A nanobody against an archaeal VapC ribonuclease

An arginine on a target loop marked one edge of the binding site on this archaeal VapC ribonuclease, beside a largely hydrophobic stretch of helices and across from two acidic residues. All structures and effects on binding came from computation, and none was measured.

Target sequence: MVERKYIDVNVFVYWLVRHPEYGERSREWIRRIENGSRGEYITSALTLHELAVVLSGLAAATLKDPELIWAIVNAVTALPGLEIVPLEKSDHLKAVKLMKEYRLDYEDSLHLAVMLRMRVEKIVSNDTDFDRTPLKRIF

Starting nanobody, numbered sequentially: DVQLQESGGGLVQAGGSLRLSCAASGSSFGFFLMGWWRQAPGKEREFVARIITARVTQLADSVKGRFTISIDSAENTLALQMNRLKPEDTAVYYCFAASTGRYWGQGTQVTVSS

Computed backbone of the complex, before any changes:
Amino acid sequence: MVERKYIDVNVFVYWLVRHPEYGERSREWIRRIENGSRGEYITSALTLHELAVVLSGLAAATLKDPELIWAIVNAVTALPGLEIVPLEKSDHLKAVKLMKEYRLDYEDSLHLAVMLRMRVEKIVSNDTDFDRTPLKRIF
Amino acid sequence: DVQLQESGGGLVQAGGSLRLSCAASGSSFGFFLMGWWRQAPGKEREFVARIITARVTQLADSVKGRFTISIDSAENTLALQMNRLKPEDTAVYYCFAASTGRYWGQGTQVTVSS
Repeated sequence: MVERKYIDVNVFVYWLVRHPEYGERSREWIRRIENGSRGEYITSALTLHELAVVLSGLAAATLKDPELIWAIVNAVTALPGLEIVPLEKSDHLKAVKLMKEYRLDYEDSLHLAVMLRMRVEKIVSNDTDFDRTPLKRIF
Repeated sequence: DVQLQESGGGLVQAGGSLRLSCAASGSSFGFFLMGWWRQAPGKEREFVARIITARVTQLADSVKGRFTISIDSAENTLALQMNRLKPEDTAVYYCFAASTGRYWGQGTQVTVSS
């Protein structure tokens, strides 16, 4: 059985902005997702929101621009090997405990809460803050 | 450092056409987004057209069917083909690009006479 991997927002950001240092590595992860079986790669609804915030700011736009938001969201939701899971009330409540336990911010703690609920132990991320958690971080 | 240089502006009669170009220098990796905004006298700068990830094109409603945006295969030259121009298209047209930063050109004047 292939162990599932959770994809952090920075992978999608680096891919889409064509980051000079991390863009190619992130593109290789996207190719794996495109070729993967459904469910091998997951992320959460939080990731879509975070991506929209980051890229709309770079685009000299706001979250009131539905055509831009569609383009950003569609780039990720169209990836065939990627499952996008909802946020649940329990994730938000758990995240508050995880903030204290692992000294994480709220968004990182929400990602961790989703991963614990989904029983996913590997995260694809350039964010070293996840090294303080039980997760295995790869990039 | 990234620099954007517009060209192709000028005076044209209503119903005519112009082609704007924007040459980008200082980036070897391309851009998340390139596009055109415009500013008419006494108005705020407004979106005209953009290309996202060199693939997805979007146009403001006021120019759909009349304007076409494109980018060359090297992703260094953005073009705006403007057909069936109207006096209300009169504005300074600005090239814009975004990657890890945001970059604006100096603008090129387009004037459409009746």

That arginine, R18, formed a salt bridge with the binder's framework residue E75. The binder's F32 lay against the target's helices, its L33 and F96 touched target A59, and its R50 paired with target D65.

Step 1. T100->I altered a CDR3 threonine that rested on target H19. Compared with the starting design, the variant showed essentially no change in predicted affinity. The isoleucine reached target P20 as well, and binder R102 gained a hydrogen bond to the backbone of target G57. The position apparently tolerated either a polar or a nonpolar branched side chain. The substitution was not kept.

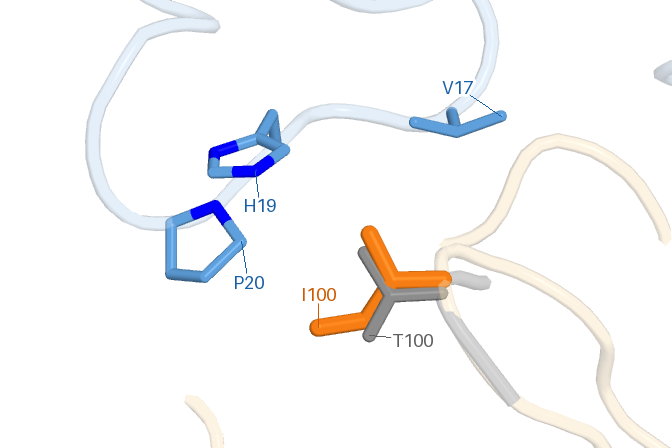
T100->I near target V17, H19 and P20, with the old side chain in gray, the new one in orange and the target's residues in blue. In every panel, a dashed line is a polar contact in that particular model; the discussion ignores those that don't recur across predictions.

Step 2. G30->D/T53->E placed acids in CDR1 and CDR2, where both old residues had grazed target R18 and the threonine also L16. The variant's predicted engagement with the target faded, and the pair was dropped. Both acids formed salt bridges with R18, but binder E75 lost its own, and binder F29 left target P20. The acids may simply have competed for an arginine that already had a partner.

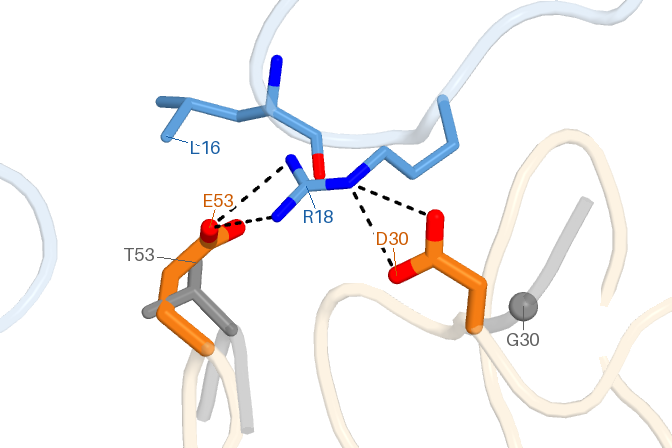
G30->D/T53->E beside target L16 and R18.

Step 3. Q58->L replaced a CDR2 glutamine that lay against target E67 and hydrogen-bonded to its backbone. For predicted binding, the substitution was detrimental, and it was discarded. The variant could not be placed reliably on the target. A purely nonpolar side chain probably suited this acidic edge poorly.

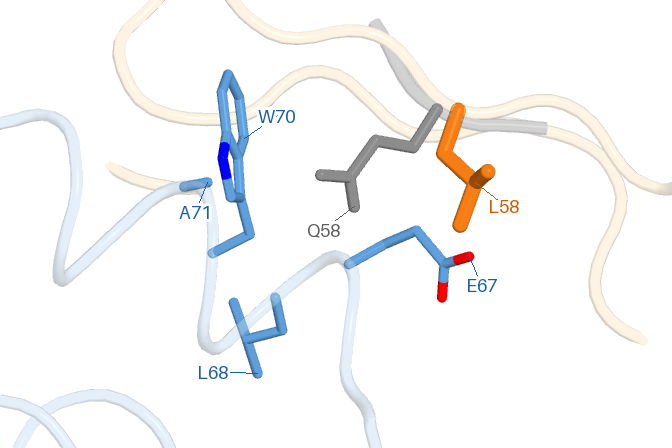
Q58->L near target E67, L68, W70 and A71.

Step 4. A98->P changed a CDR3 alanine in marginal contact with target L58 and A59. Its computed effect on binding was about neutral, so the starting design remained in place. The proline settled against L58, and the binder gained contacts elsewhere, including W37 with target A60, while losing others, including F32 with target V17. These shifts may have canceled out.

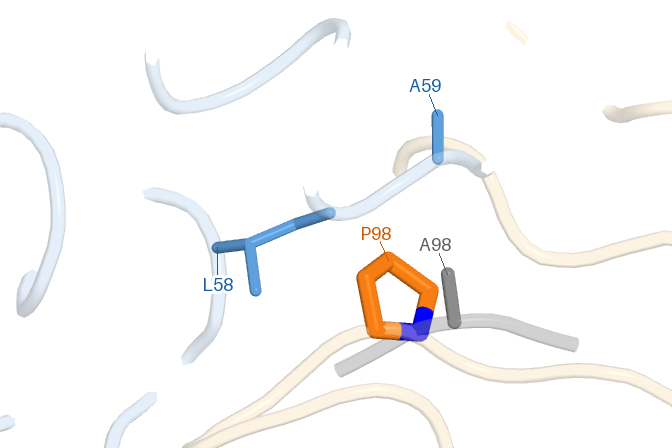
A98->P beside target L58 and A59.

Step 5. F32->Y/R102->V changed the CDR1 phenylalanine that contacted target L16, V17, L55 and I72, and the CDR3 arginine lying on target L58 and A60. The variant showed a large loss of predicted affinity and was set aside. No dependable binding mode emerged. Burying a hydroxyl among hydrophobic residues could have been costly, but the two substitutions could not be judged separately.

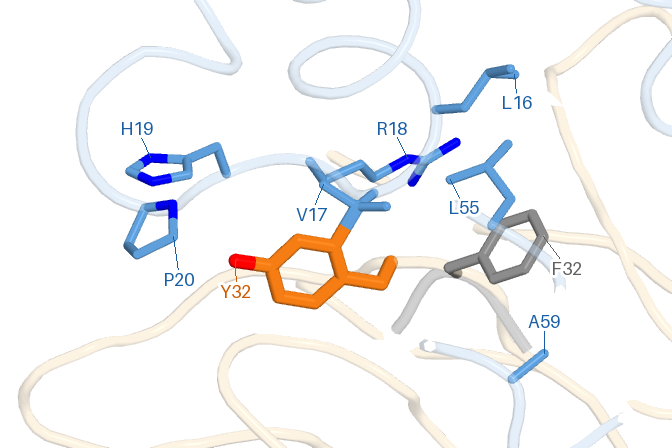
F32->Y near target L16, V17, L55 and A59.

Step 6. F32->T put a small polar residue in place of the same phenylalanine. Modelled engagement fell sharply, and the substitution was rejected. The binder again had no well-defined placement. This time the effect belonged to position 32 alone, suggesting that the hydrophobic patch needed a large nonpolar partner.

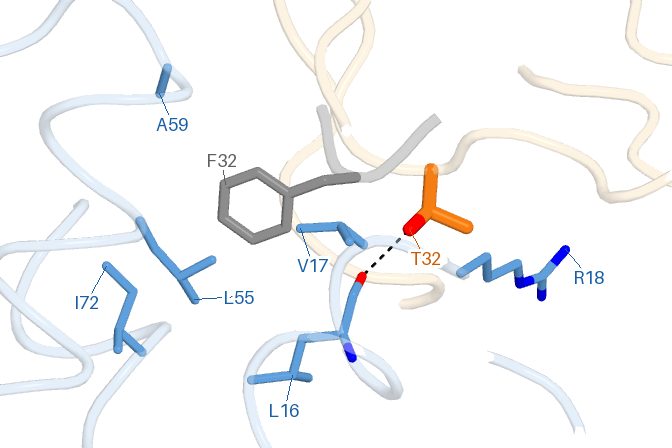
F32->T near target L16, V17, L55 and I72.

Step 7. R102->Q shortened and neutralized the CDR3 residue lying on target L58 and A60. The substitution was predicted to benefit binding, and the variant became the best design so far. The glutamine stayed against L58 and hydrogen-bonded to the backbone of target G57 and L58. Binder F29 also gained a backbone hydrogen bond to target R18, and binder W37 reached A60. A neutral amide probably matched the exposed backbone at this helix end better than a long, charged side chain did.

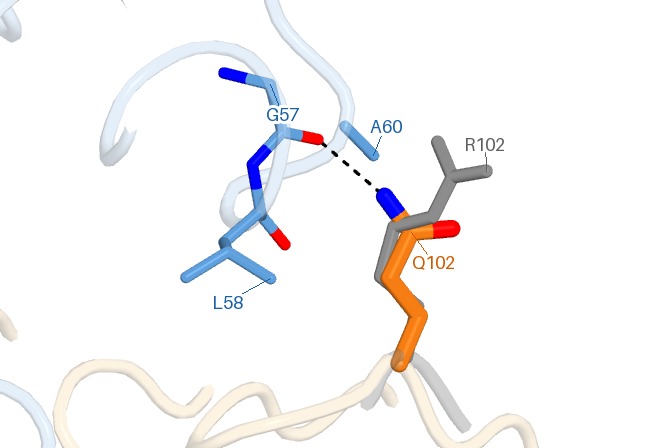
R102->Q beside target G57, L58 and A60.

Step 8. Q58->N removed one methylene from the CDR2 glutamine bonded to the backbone of target E67. Judged against the best design so far, the computed effect was an improvement, and it was carried forward alongside R102->Q. The asparagine still touched E67, without the hydrogen bond, and binder V56 met target A71. The recent F29 and W37 contacts disappeared. A compact polar group may have fitted better here, though the contacts did not clearly explain the gain.

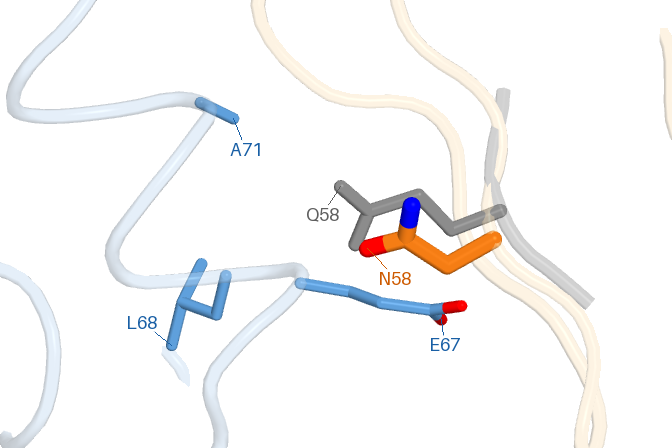
Q58->N near target E67, L68 and A71.

Step 9. N58->G/S99->K removed that asparagine from target E67 and lengthened a CDR3 serine that brushed target V17 and L58. Predicted affinity was much lower than for the best design so far, and neither substitution was retained. The glycine scarcely reached E67, while the lysine lay against target R18. The binder lost its E75 salt bridge to R18 and its F29 contact with target P20. Like-charge repulsion, the missing amide or both could have been responsible.

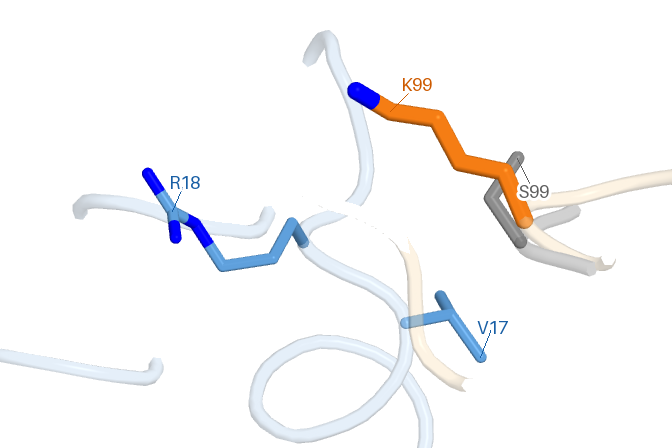
S99->K beside target V17 and R18.

Step 10. F32->I substituted an aliphatic side chain for the ring touching target L16, V17, L55 and I72. Expected engagement weakened greatly, so the phenylalanine stayed. The isoleucine held only L16 and L55. Despite some new packing elsewhere, the binder lost the E75 salt bridge and the Q102 hydrogen bond to target L58. Hydrophobicity alone seemed insufficient without the ring's size and shape.

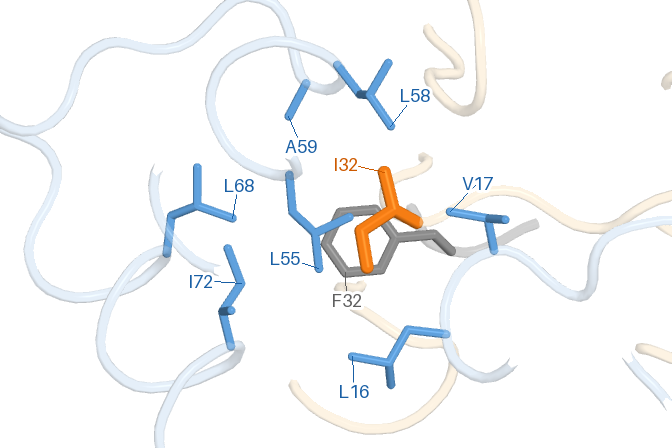
F32->I among target L16, V17, L55 and I72.

Step 11. G30->S/R55->P changed a CDR1 glycine that skimmed target V17 and R18, and a CDR2 arginine with no persistent target contact. The pair was strongly detrimental to modelled binding and was abandoned. The serine hydrogen-bonded to R18, and the proline made no lasting contact. Binder E75, F29 and F32 parted from target R18, P20 and I72, respectively. Either substitution might have distorted its loop.

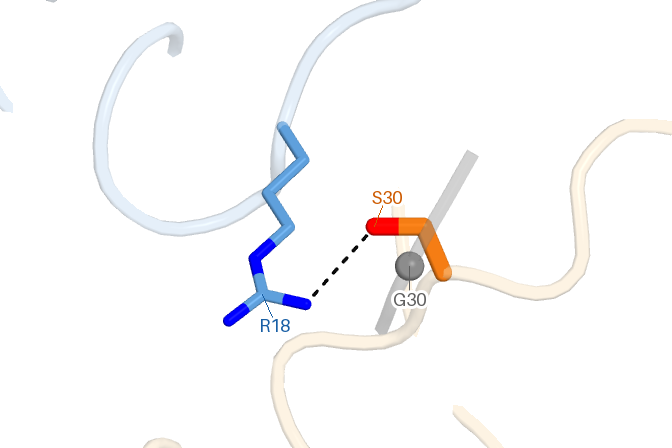
G30->S beside target R18.

Step 12. L59->P altered a binder CDR2 leucine that made no regular contact with the target. The computed effect was a reduction in binding, and the leucine was retained. The proline also stayed clear of the target, so contacts offered no explanation. It may have strained the backbone next to binder N58.

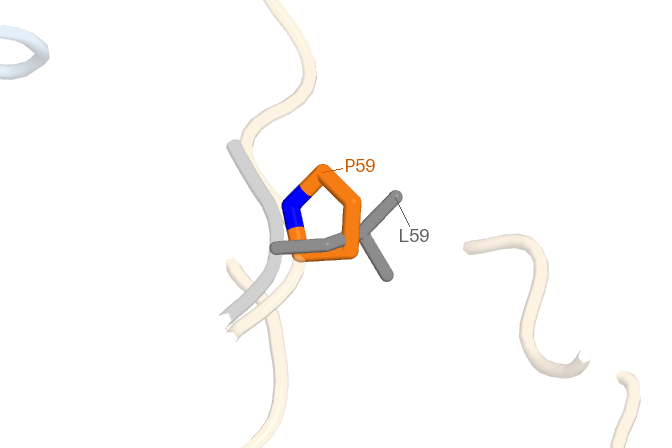
L59->P, with no target residue close enough to be drawn.

Step 13. T53->I replaced the CDR2 threonine that lightly touched target L16. The variant showed a loss of predicted affinity and was not adopted. The isoleucine packed against target L16 and A71, and binder N58 gained a hydrogen bond to target E67, but binder L33 left target A59. The added packing may have come at the cost of fit elsewhere.

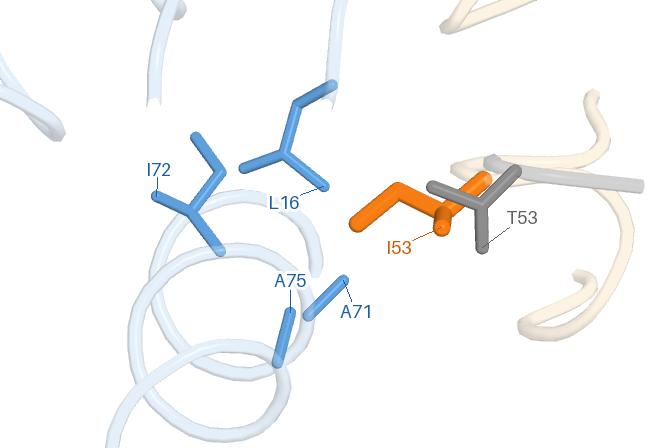
T53->I near target L16, A71, I72 and A75.

Step 14. T53->W/V56->I enlarged the same threonine and a CDR2 valine resting on target W70 and A71. Predicted engagement intensified, and both substitutions joined the best design so far. The tryptophan covered target L16, A71 and A75 and hydrogen-bonded to the L16 backbone, while the isoleucine kept the A71 contact. Binder F32 moved from target L16 and I72 toward L58, and binder W104 reached target A60. The indole's broad face and NH donor plausibly helped, although its contribution was not isolated.

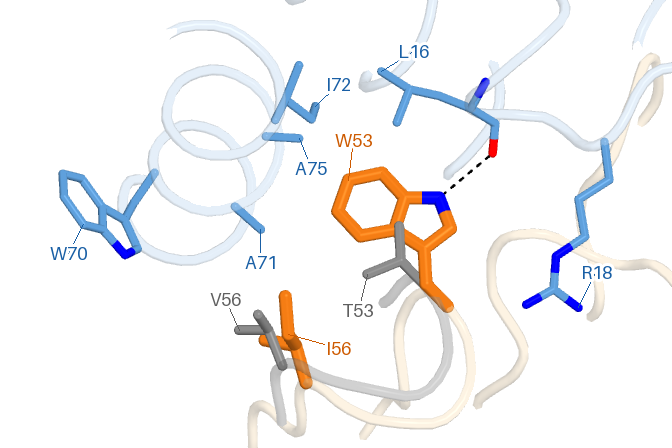
T53->W/V56->I near target L16, W70, A71 and A75.

Step 15. W53->F/F96->Y changed that tryptophan, which lay on target L16, A71 and A75, and the CDR3 phenylalanine on target A59 and A60. The pair was predicted to be highly detrimental to binding and was not kept. F53 touched target L16, A71 and I72 but could not hydrogen-bond to L16. Y96 added hydrogen bonds to the backbone of target L58 and A60, while binder K64 lost a salt bridge with target E67. Removing the indole or accommodating the hydroxyl could each have been costly.

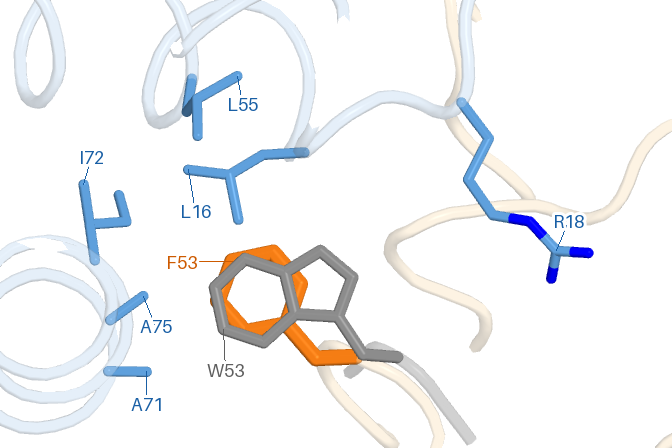
W53->F near target L16, A71, I72 and A75.

Step 16. N58->Y/F96->W introduced larger aromatics at the binder positions facing target E67 and target A59 and A60, respectively. The computed effect was a steep reduction in binding, and the pair was discarded. No convincing complex was obtained. Crowding at either position was a plausible cause.

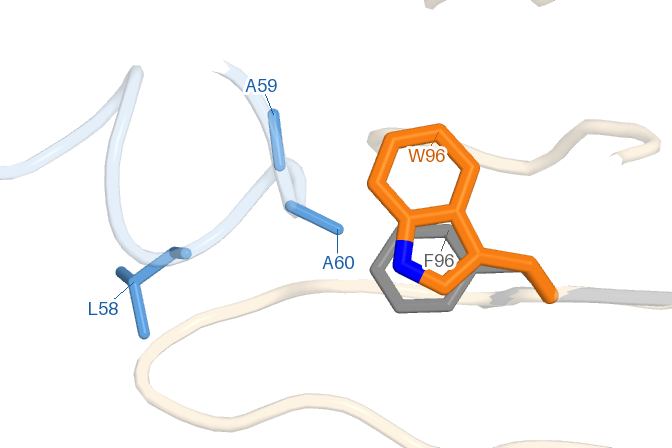
F96->W near target L58, A59 and A60, with the variant laid onto the earlier design's pose.

The best design overall came from step 14 and carried T53->W/V56->I/Q58->N/R102->Q. Its interface was modelled with confidence, and its predicted binding was far better than that of the starting nanobody.

Final sequence: DVQLQESGGGLVQAGGSLRLSCAASGSSFGFFLMGWWRQAPGKEREFVARIIWARITNLADSVKGRFTISIDSAENTLALQMNRLKPEDTAVYYCFAASTGQYWGQGTQVTVSS

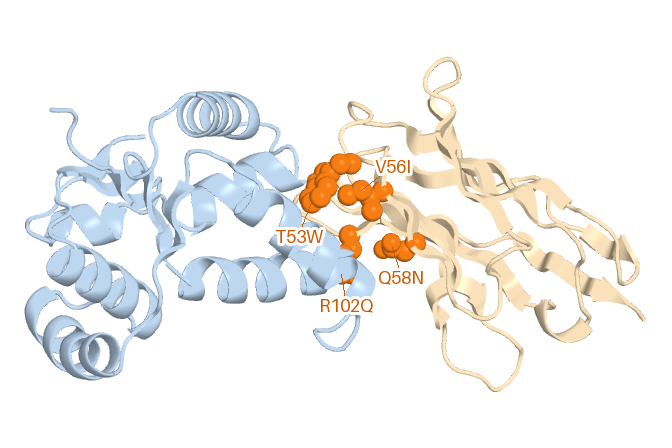
The final complex, with the target in pale blue, the binder in pale orange and side chains that differ from the start as orange spheres.

The predictions favored an aromatic core. Binder F32 covered target V17, L55 and L58, and no replacement tried was tolerated. Binder W53, introduced together with I56, covered target L16, A71 and A75 while bonding to the backbone. Binder L33, W37, F96 and W104 surrounded target A59 and A60. At the edges, the predictions favored neutral amides: binder Q102 for the backbone of target G57 and L58, and the short binder N58 beside target E67. Binder R50 and K64 supplied positive partners for target D65 and E67, though neither was varied.

The predictions disfavored smaller residues at binder position 32, leucine at 58, isoleucine at 53 and proline at 59. Variants that added side-chain contacts to target R18 or enlarged binder F96 also fared worse, although each carried a pair of substitutions. Extra hydrogen bonds and salt bridges did not by themselves improve predicted binding, and they often came with losses elsewhere in the interface.